The surface covered by this 64-residue minibinder is a helical face of a DUF6973 domain-containing protein from Clostridia, where aromatic and aliphatic side chains lie among a few charged ones. The structures and shifts in binding described here all come from computation, with nothing measured.

Target sequence: MFVLNEQELFNQNLIKGLKAIWAGYKADTEDREKYNDSVLHNGNGDAFRHAYWNALMVKYIDYSWAYDWATAHEEGATGQPAIEKEMDLYNNMMGRTLVLGNESKSDEEIADIIQNAVRNGKMKRIVDNKLVPTNSEGEK

Starting binder: MSEIIRKLFRLFDKFFRRIEGGDFDSDEDKAKFKRLAKLLDAIANGNESEEIVQEILRLFDELD

Predicted complex (target, then binder):
């Protein structure tokens, strides 16, 4: 990469932003394919979507950008209950962690890794206003 | 977080809301979405040419 002027720095941020948006779209699409609507909010599907989103951002961009972008997203959510933010930040971190060493795998292979982690209780969901381990509830 | 990133978040949210609202029967919008998705996938796979970026931005403006 060459030394960058202001326009080039601007374009690099745009490309990373586009990759982050694409990662979000792919995560949402795969989540709806893999999970029933009943678990997409605060359930196992919520955990899958956040983790897979972060895993794809690490693959497409890098770990540091994925961390900053995901954290800014969660911190910018006004009116969100604190427990939901805690869950989302945890699941974001799990996704970034699980993809390390797996960045060369296909998006589909990474999705399977994330779903297996959700299925095996490695992430968090909310039941009765408490953070609890994920499971297989709502898998299609 | 730059103003451009916030604009991209808003455009992305608007894009997803169209799909979530069930207005996918519009063949023109569906075709634009499919083209945008293909270009975004190209960016994600390292095809970061200025031509692809400009086409993506043009499509966002058309859908705005």
């Amino acid at each position: 990469m060459f030394v960058l002027n202001e326009q080039e720095l601007f374009n690099q941020n745009l490309i990373k932003g586009l990759k982050a948006i694409w990662a979000g779209y792919k995560a949402d699409t795969e989540d709806r394919e893999k999970y029933n609507d009943s678990v997409l909010h605060n359930g196992n599907g919520d955990a899958f979507r956040h983790a897979y989103w972060n895993a794809l951002m690490v693959k497409y961009i890098d770990y540091s950008w994925a961390y900053d972008w995901a954290t800014a997203h969660e911190e910018g959510a006004t009116g969100q209950p604190a427990i939901e933010k805690e869950m989302d930040l945890y699941n974001n971190m799990m996704g970034r962690t699980l993809v390390l060493g797996n960045e060369s795998k296909s998006d589909e292979e990474i999705a399977d890794i994330i779903q297996n982690a959700v299925r095996n209780g490695k992430m968090k969901r909310i039941v009765d206003n408490k953070l609890v381990p994920t499971n297989s509830e709502g898998e299609k | 977080m730059s103003e451009i990133i916030r604009k991209l978040f808003r455009l992305f949210d608007k894009f997803f809301r169209r799909i979530e609202g069930g207005d996918f029967d519009s063949d023109e919008d569906k075709a634009k979405f499919k083209r945008l998705a293909k270009l975004l996938d190209a960016i994600a796979n390292g095809n970061e040419s200025e031509e692809i970026v400009q086409e993506i931005l043009r499509l966002f403006d058309e859908l705005d």

The binder has three helices. Each step makes changes to the template, meaning the best design so far, and is judged against it.

Problem. What happens when Glu20Phe in helix 1 is combined with Asp41Lys in helix 2?

Solution. The design ranks higher and becomes the template. Glu20 forms a salt bridge with target Arg32 but sits close to the like charge of target Asp28. In a shifted pose, Phe20 rests against target Tyr25 and Asp28. Lys41 stays on target Trp22 without the hydrogen bond of Asp41. Relief of charge repulsion may help, though neither change is tested alone.

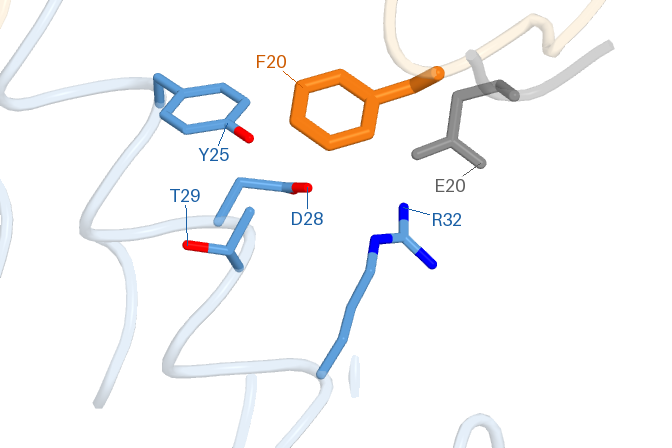
Glu20Phe beside target Tyr25, Asp28, Thr29 and Arg32, with the old side chain gray, the new one orange and the target's residues blue. Throughout, dashed lines are the polar contacts of just the one model drawn; the text follows the consensus of the predictions, so the two can differ.

Problem. How do the neighboring helix 2 changes Leu40Glu and Lys41Met fare?

Solution. The predicted effect is negative. Leu40 lies against target Leu18, Ile21 and Trp22; Glu40 loses Ile21 as the pose moves, while Met41 still meets Trp22. A carboxylate is probably costly on so nonpolar a patch.

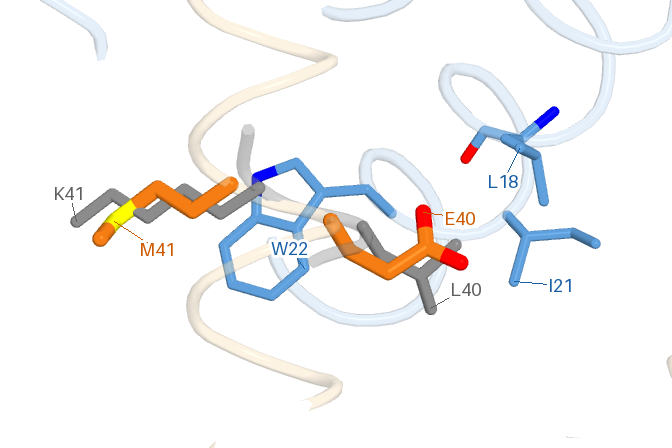
Leu40Glu and Lys41Met with target Leu18, Ile21 and Trp22.

Problem. What follows from Lys41Ile and Ile43Trp, both in helix 2?

Solution. This is a far poorer predicted binder, with no reliable placement on the target. In the template, Ile43 fits against target Ile15 and Lys19, and Lys41 against target Trp22. An indole may be too bulky at 43, but the new contacts are unknown.

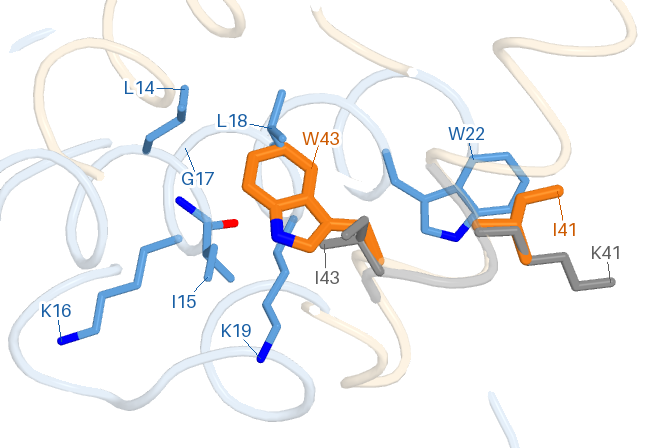
Ile43Trp and Lys41Ile, laid onto the template's pose, near target Ile15, Leu18, Lys19 and Trp22.

Problem. Lys41Arg in helix 2 and Glu48Asp in the following loop each conserve charge. What is their effect?

Solution. The variant ranks far lower. Arg41 keeps the contact with target Trp22, and Asp48 that with target Ile15. However, the salt bridge from Glu48 to target Lys19 disappears, as does binder Ile43's contact with that lysine. Aspartate, one methylene shorter, may not reach.

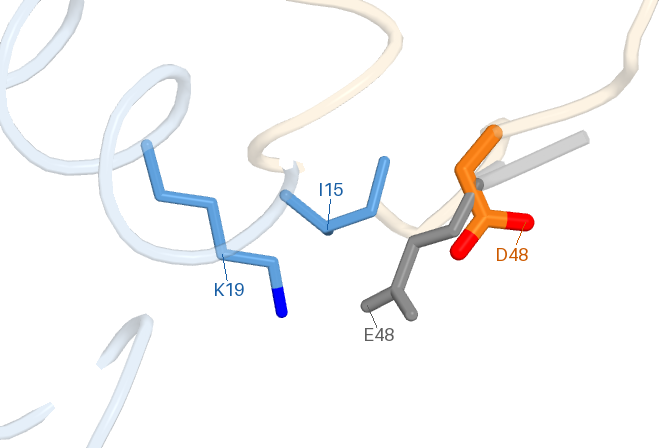
Glu48Asp with target Ile15 and Lys19.

Problem. What comes of pairing Lys41Tyr in helix 2 with Phe60Ile in helix 3?

Solution. The design is predicted to bind much worse. Tyr41 still lies on target Trp22, but the pose shifts, and Ile60 makes no lasting contact where Phe60 met target Ile21. That loss hardly explains so large a drop.

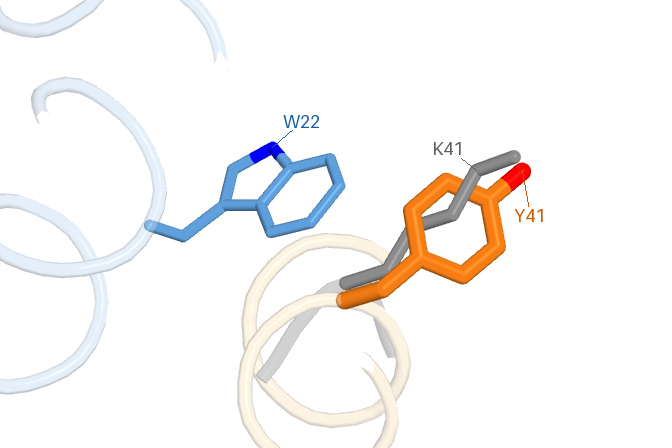
Lys41Tyr next to target Trp22.

Problem. How does the binder respond to Met1His at its N-terminus and Ala44Phe in helix 2?

Solution. It ranks much lower, and its position becomes uncertain. Met1 only grazes target Asn13 and Trp65, whereas Ala44 nestles against target Trp22 and Tyr60. A plausible reading is that a phenyl ring cannot fit where that methyl group sits.

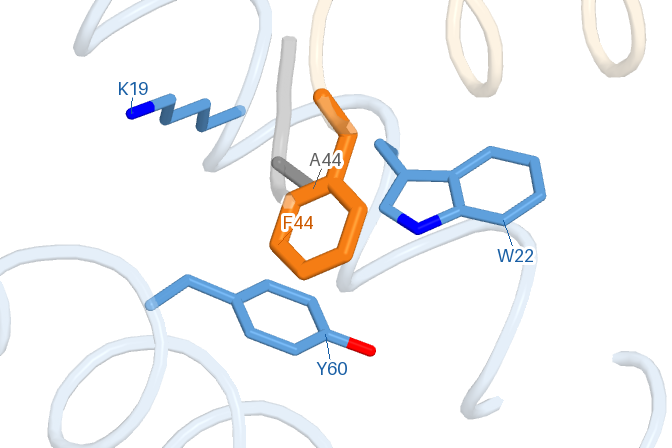
Ala44Phe among target Lys19, Trp22 and Tyr60.

Problem. What do Leu40Gln in helix 2 and Phe60Tyr in helix 3 do together?

Solution. They give a poorer predicted binder. Like glutamate earlier, Gln40 keeps target Leu18 and Trp22 but loses Ile21. Tyr60 of the binder merely brushes Leu18 and Ile21, where Phe60 sat against Ile21. Both changes bring polar groups to a greasy patch, which likely suits them poorly.

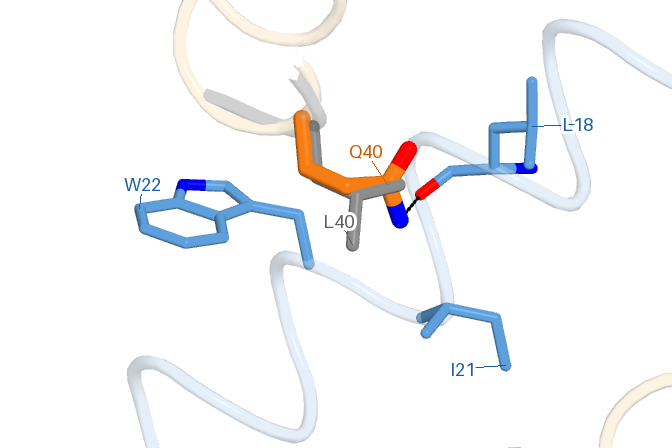
Leu40Gln with target Leu18, Ile21 and Trp22.

Problem. Two rings give way to nonaromatic side chains in Phe12Leu, in helix 1, and Phe60Met, in helix 3. What results?

Solution. The predicted effect is roughly neutral, so the template stays. Leu12 holds target Ile21 and exchanges Gly24 for Trp69, while Met60 only skims target Leu18 and Ile21. The pose moves, bringing binder Phe16 to target Trp53 and His73, and binder Phe20 to target Arg49. These gains may offset the losses.

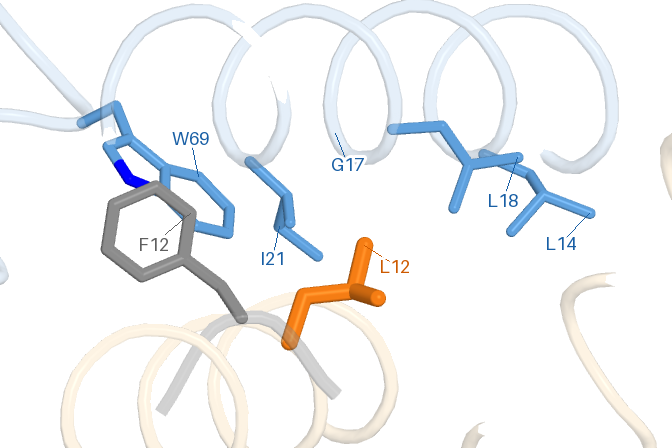
Phe12Leu, with the old binder laid onto the new pose, near target Leu14, Gly17, Leu18, Ile21 and Trp69.

Problem. Where does the design rank with Ile4Leu in helix 1 and Lys41Ile in helix 2?

Solution. It ranks far lower and has no dependable pose. In the template, Ile4 touches target Phe10 and Lys41 touches target Trp22. Both designs carrying Ile41 fall steeply, perhaps because its branching is awkward in this helix, but each has a second change.

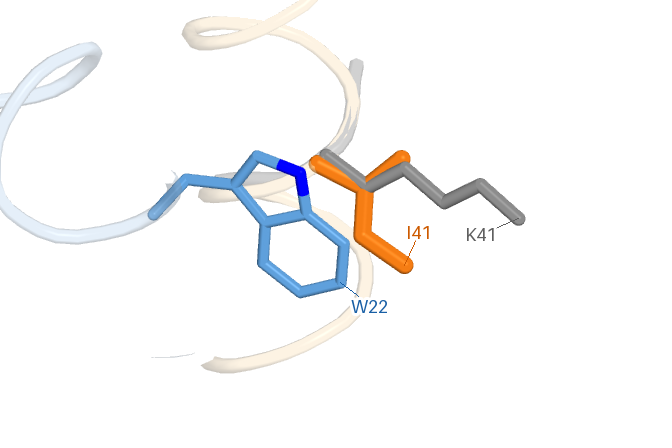
Lys41Ile, laid onto the template's pose, beside target Trp22.

Problem. What is the effect of Phe20Gln in helix 1 with Lys41Phe in helix 2?

Solution. The predicted effect is strongly negative, and the complex cannot be modelled with confidence. Gln20 removes the ring that rested on target Tyr25 and Asp28, while Phe41 puts a rigid ring where flexible lysine met target Trp22. Either could be responsible.

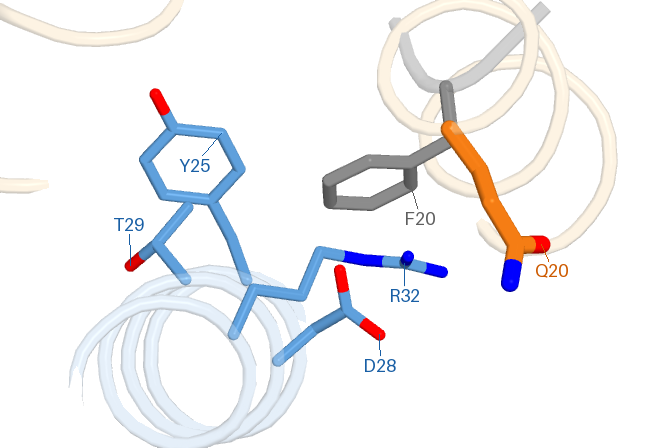
Phe20Gln, laid onto the template's pose, near target Tyr25, Asp28, Thr29 and Arg32.

Problem. How do Leu8Tyr in helix 1 and Leu40Phe in helix 2 affect the design?

Solution. It is predicted to bind far worse, with no trustworthy arrangement on the target. Leu8 contacts target Leu14 and Trp69, and Leu40 contacts target Leu18, Ile21 and Trp22. Rings may crowd these sites, which suggests that shape matters as well as hydrophobicity.

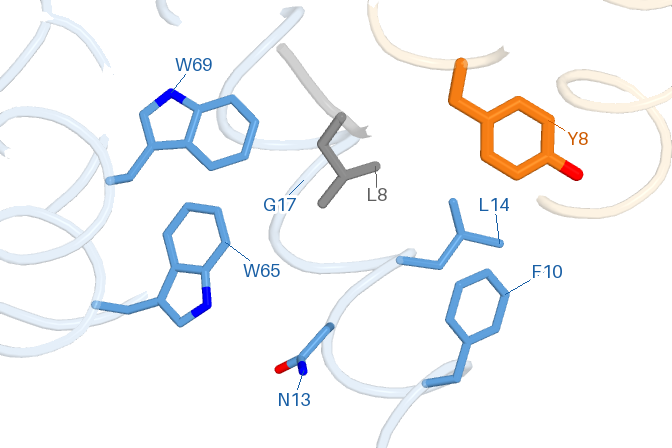
Leu8Tyr, laid onto the template's pose, near target Phe10, Leu14, Trp65 and Trp69.

Problem. What happens with Ala44Pro in helix 2 and Leu57Ala in helix 3?

Solution. The pair ranks much lower, leaving the binding mode unresolved. Proline lacks the backbone hydrogen that helices use for bonding, so it may distort the spot where Ala44 meets target Trp22 and Tyr60. Ala57 also removes most of the side chain that reaches target Leu14.

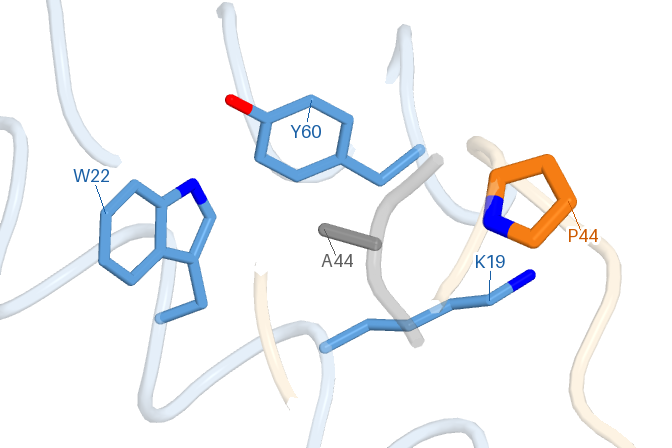
Ala44Pro, laid onto the template's pose, with target Lys19, Trp22 and Tyr60.

Problem. How does Ile4Leu in helix 1 fare alongside the loop change Glu48Met?

Solution. The result is a much poorer predicted binder whose placement is unclear. Glu48 touches target Ile15 and pairs with target Lys19, and uncharged methionine cannot form that salt bridge. This agrees with the Asp48 result, although Ile4Leu, at the contact with target Phe10, has now appeared in two steep falls.

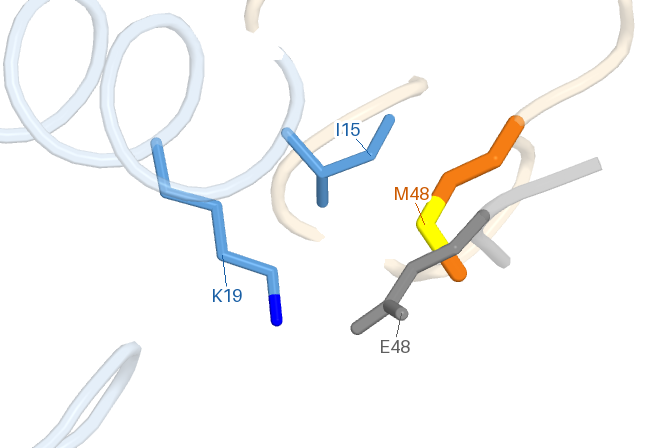
Glu48Met near target Ile15 and Lys19.

Problem. What do Lys41Ser in helix 2 and Ile56Leu in helix 3 bring?

Solution. The variant ranks far lower and yields no convincing pose. Serine offers little of the surface that Lys41 lays on target Trp22, and leucine reshapes the side chain that meets target Leu18. The template's contacts do not reveal which matters more.

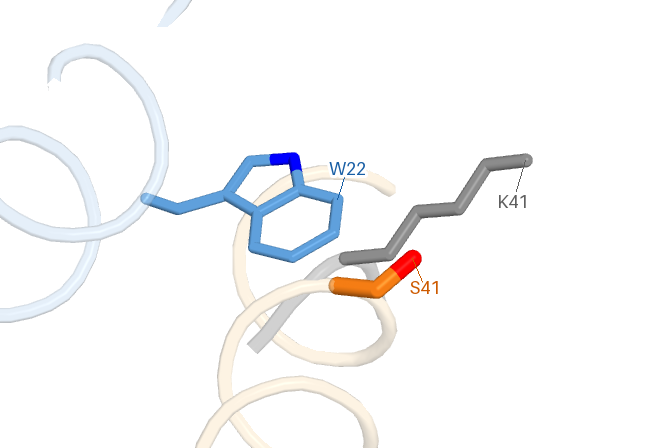
Lys41Ser beside target Trp22.

Problem. What follows from Phe15Tyr in helix 1 and Ala37Leu in helix 2?

Solution. The design is predicted to bind far better and becomes the template. Ala37 scarcely reaches target Trp22, whereas Leu37 lies against both Trp22 and Tyr25. Binder Tyr15 has no persistent contact, though Phe15 touched target Ile21. The pose shifts, and binder Met1, Ile5 and Phe9 gain target Phe10, Gly17 and Ala20, respectively. Leucine plausibly fills space beside the two rings, but Tyr15 may contribute to the reseating.

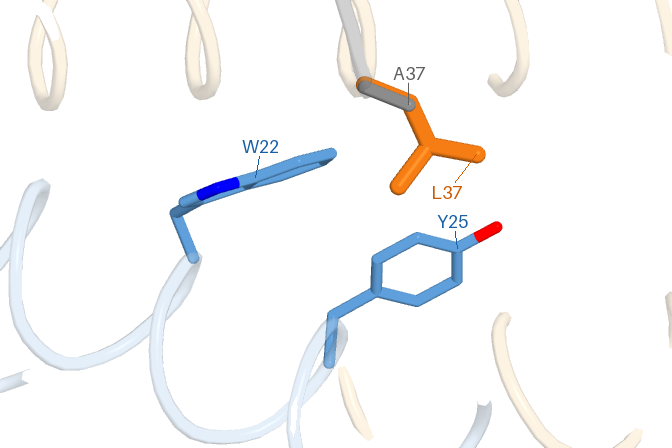
Ala37Leu with target Trp22 and Tyr25.

Problem. How do Ile5Gln and Leu8Ala, both in helix 1, compare with this template?

Solution. They rank lower. Ile5 sits against target Gly17 and Trp69, while Gln5 meets Trp65 instead. Position 8 makes only faint contact as either residue. As the pose moves, binder Met1 loses target Phe10 and Asn13, and binder Phe9 loses target Ala20. Less nonpolar bulk seems to loosen this end of the helix.

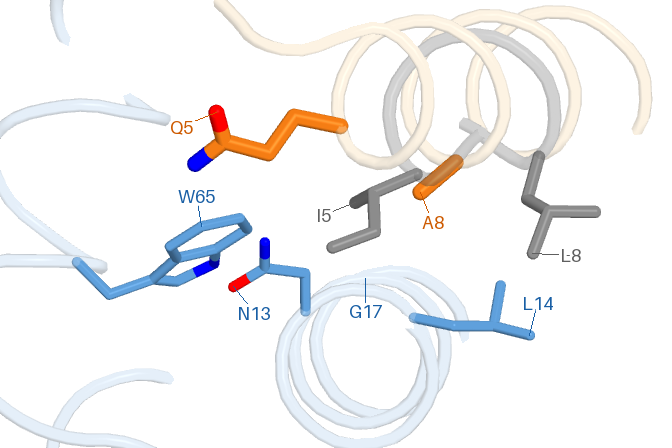
Ile5Gln and Leu8Ala, with the old binder laid onto the new pose, near target Asn13, Leu14, Gly17 and Trp65.

Problem. What if Leu8Ala is paired instead with its helix 1 neighbor Phe9Lys?

Solution. The predicted effect is negative. Phe9 covers target Ala20, Ile21 and Trp69, but Lys9 just grazes His73. Ala8 now touches target Ile21, and binder Phe16 and Phe60 gain target Arg32 and Leu18, respectively. The lost aromatic cover probably outweighs these gains, although Leu8Ala may share the cost.

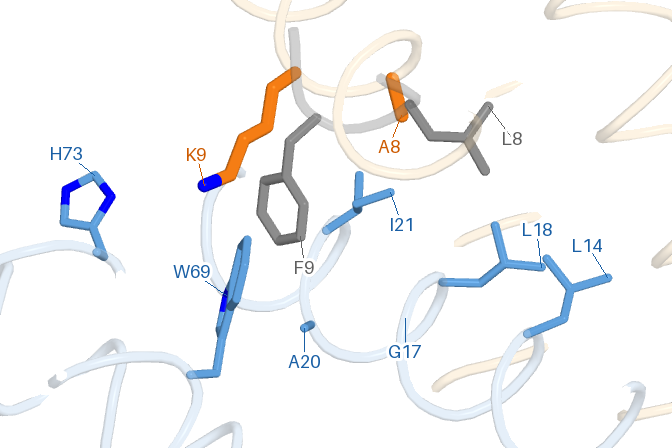
Phe9Lys and Leu8Ala near target Leu14, Ala20, Ile21, Trp69 and His73.

Problem. What is the outcome of Ala44Thr in helix 2 with Glu50Ser in helix 3?

Solution. This design ranks far lower. Thr44 retains target Trp22 and Tyr60 and adds Lys19, while position 50 stays out of steady contact either way. The pose shifts, and binder Met1, Ile5 and Phe9 lose target Asn13, Gly17 and Ala20, respectively. Even modest extra bulk at 44 may tilt the binder.

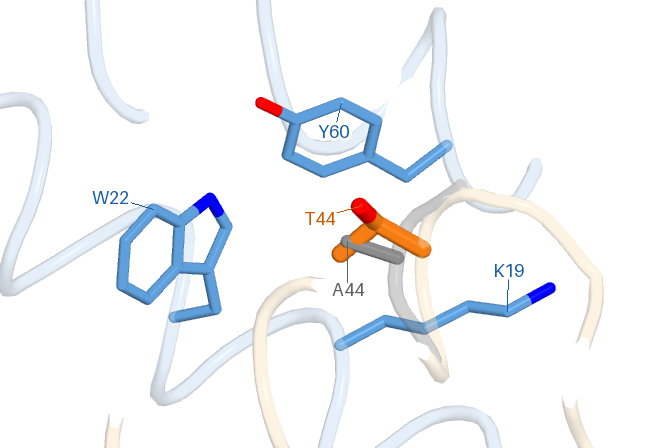
Ala44Thr among target Lys19, Trp22 and Tyr60.

The best design overall carries Phe15Tyr, Glu20Phe, Ala37Leu and Asp41Lys. It ranks far higher than the start, and its interface is predicted with confidence.

Final binder: MSEIIRKLFRLFDKYFRRIFGGDFDSDEDKAKFKRLLKLLKAIANGNESEEIVQEILRLFDELD

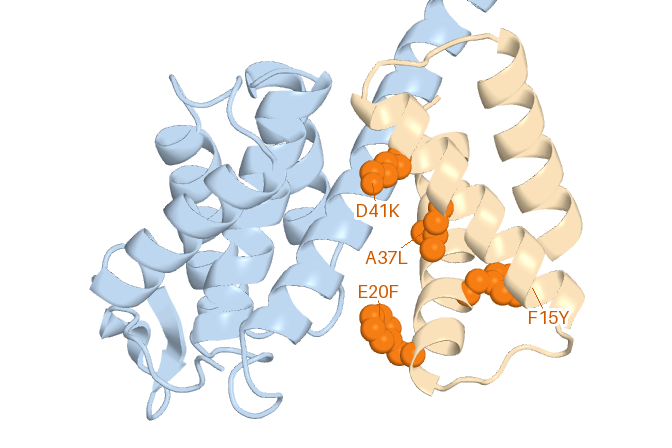
The whole final complex, with the target pale blue, the binder pale orange and side chains that differ from the start as orange spheres.

The predictions favor broad, well-fitted nonpolar cover of this target. In helix 1, binder Met1 and Ile4 meet target Phe10, Ile5 and Phe9 meet target Trp69, and Phe12 and Phe16 meet target Tyr25. Phe20 ends up against target Arg32, and appears preferable to an acid near target Asp28. In helix 3, binder Val53, Ile56 and Leu57 cover target Ile15, Leu18 and Leu14, respectively.

Around target Trp22, the favored binder residues are leucine at 37 and 40, lysine at 41 and a small alanine at 44. Glutamate at binder position 48 supplies the length and charge to pair with target Lys19.

Because the changes come in pairs, each preference is an inference. With that caution, the predictions weigh against polar residues at binder positions 5, 9 and 40, rings at 8, 40 and 43, anything larger than alanine at 44, and replacing Lys41 or Glu48, even with a residue of the same charge.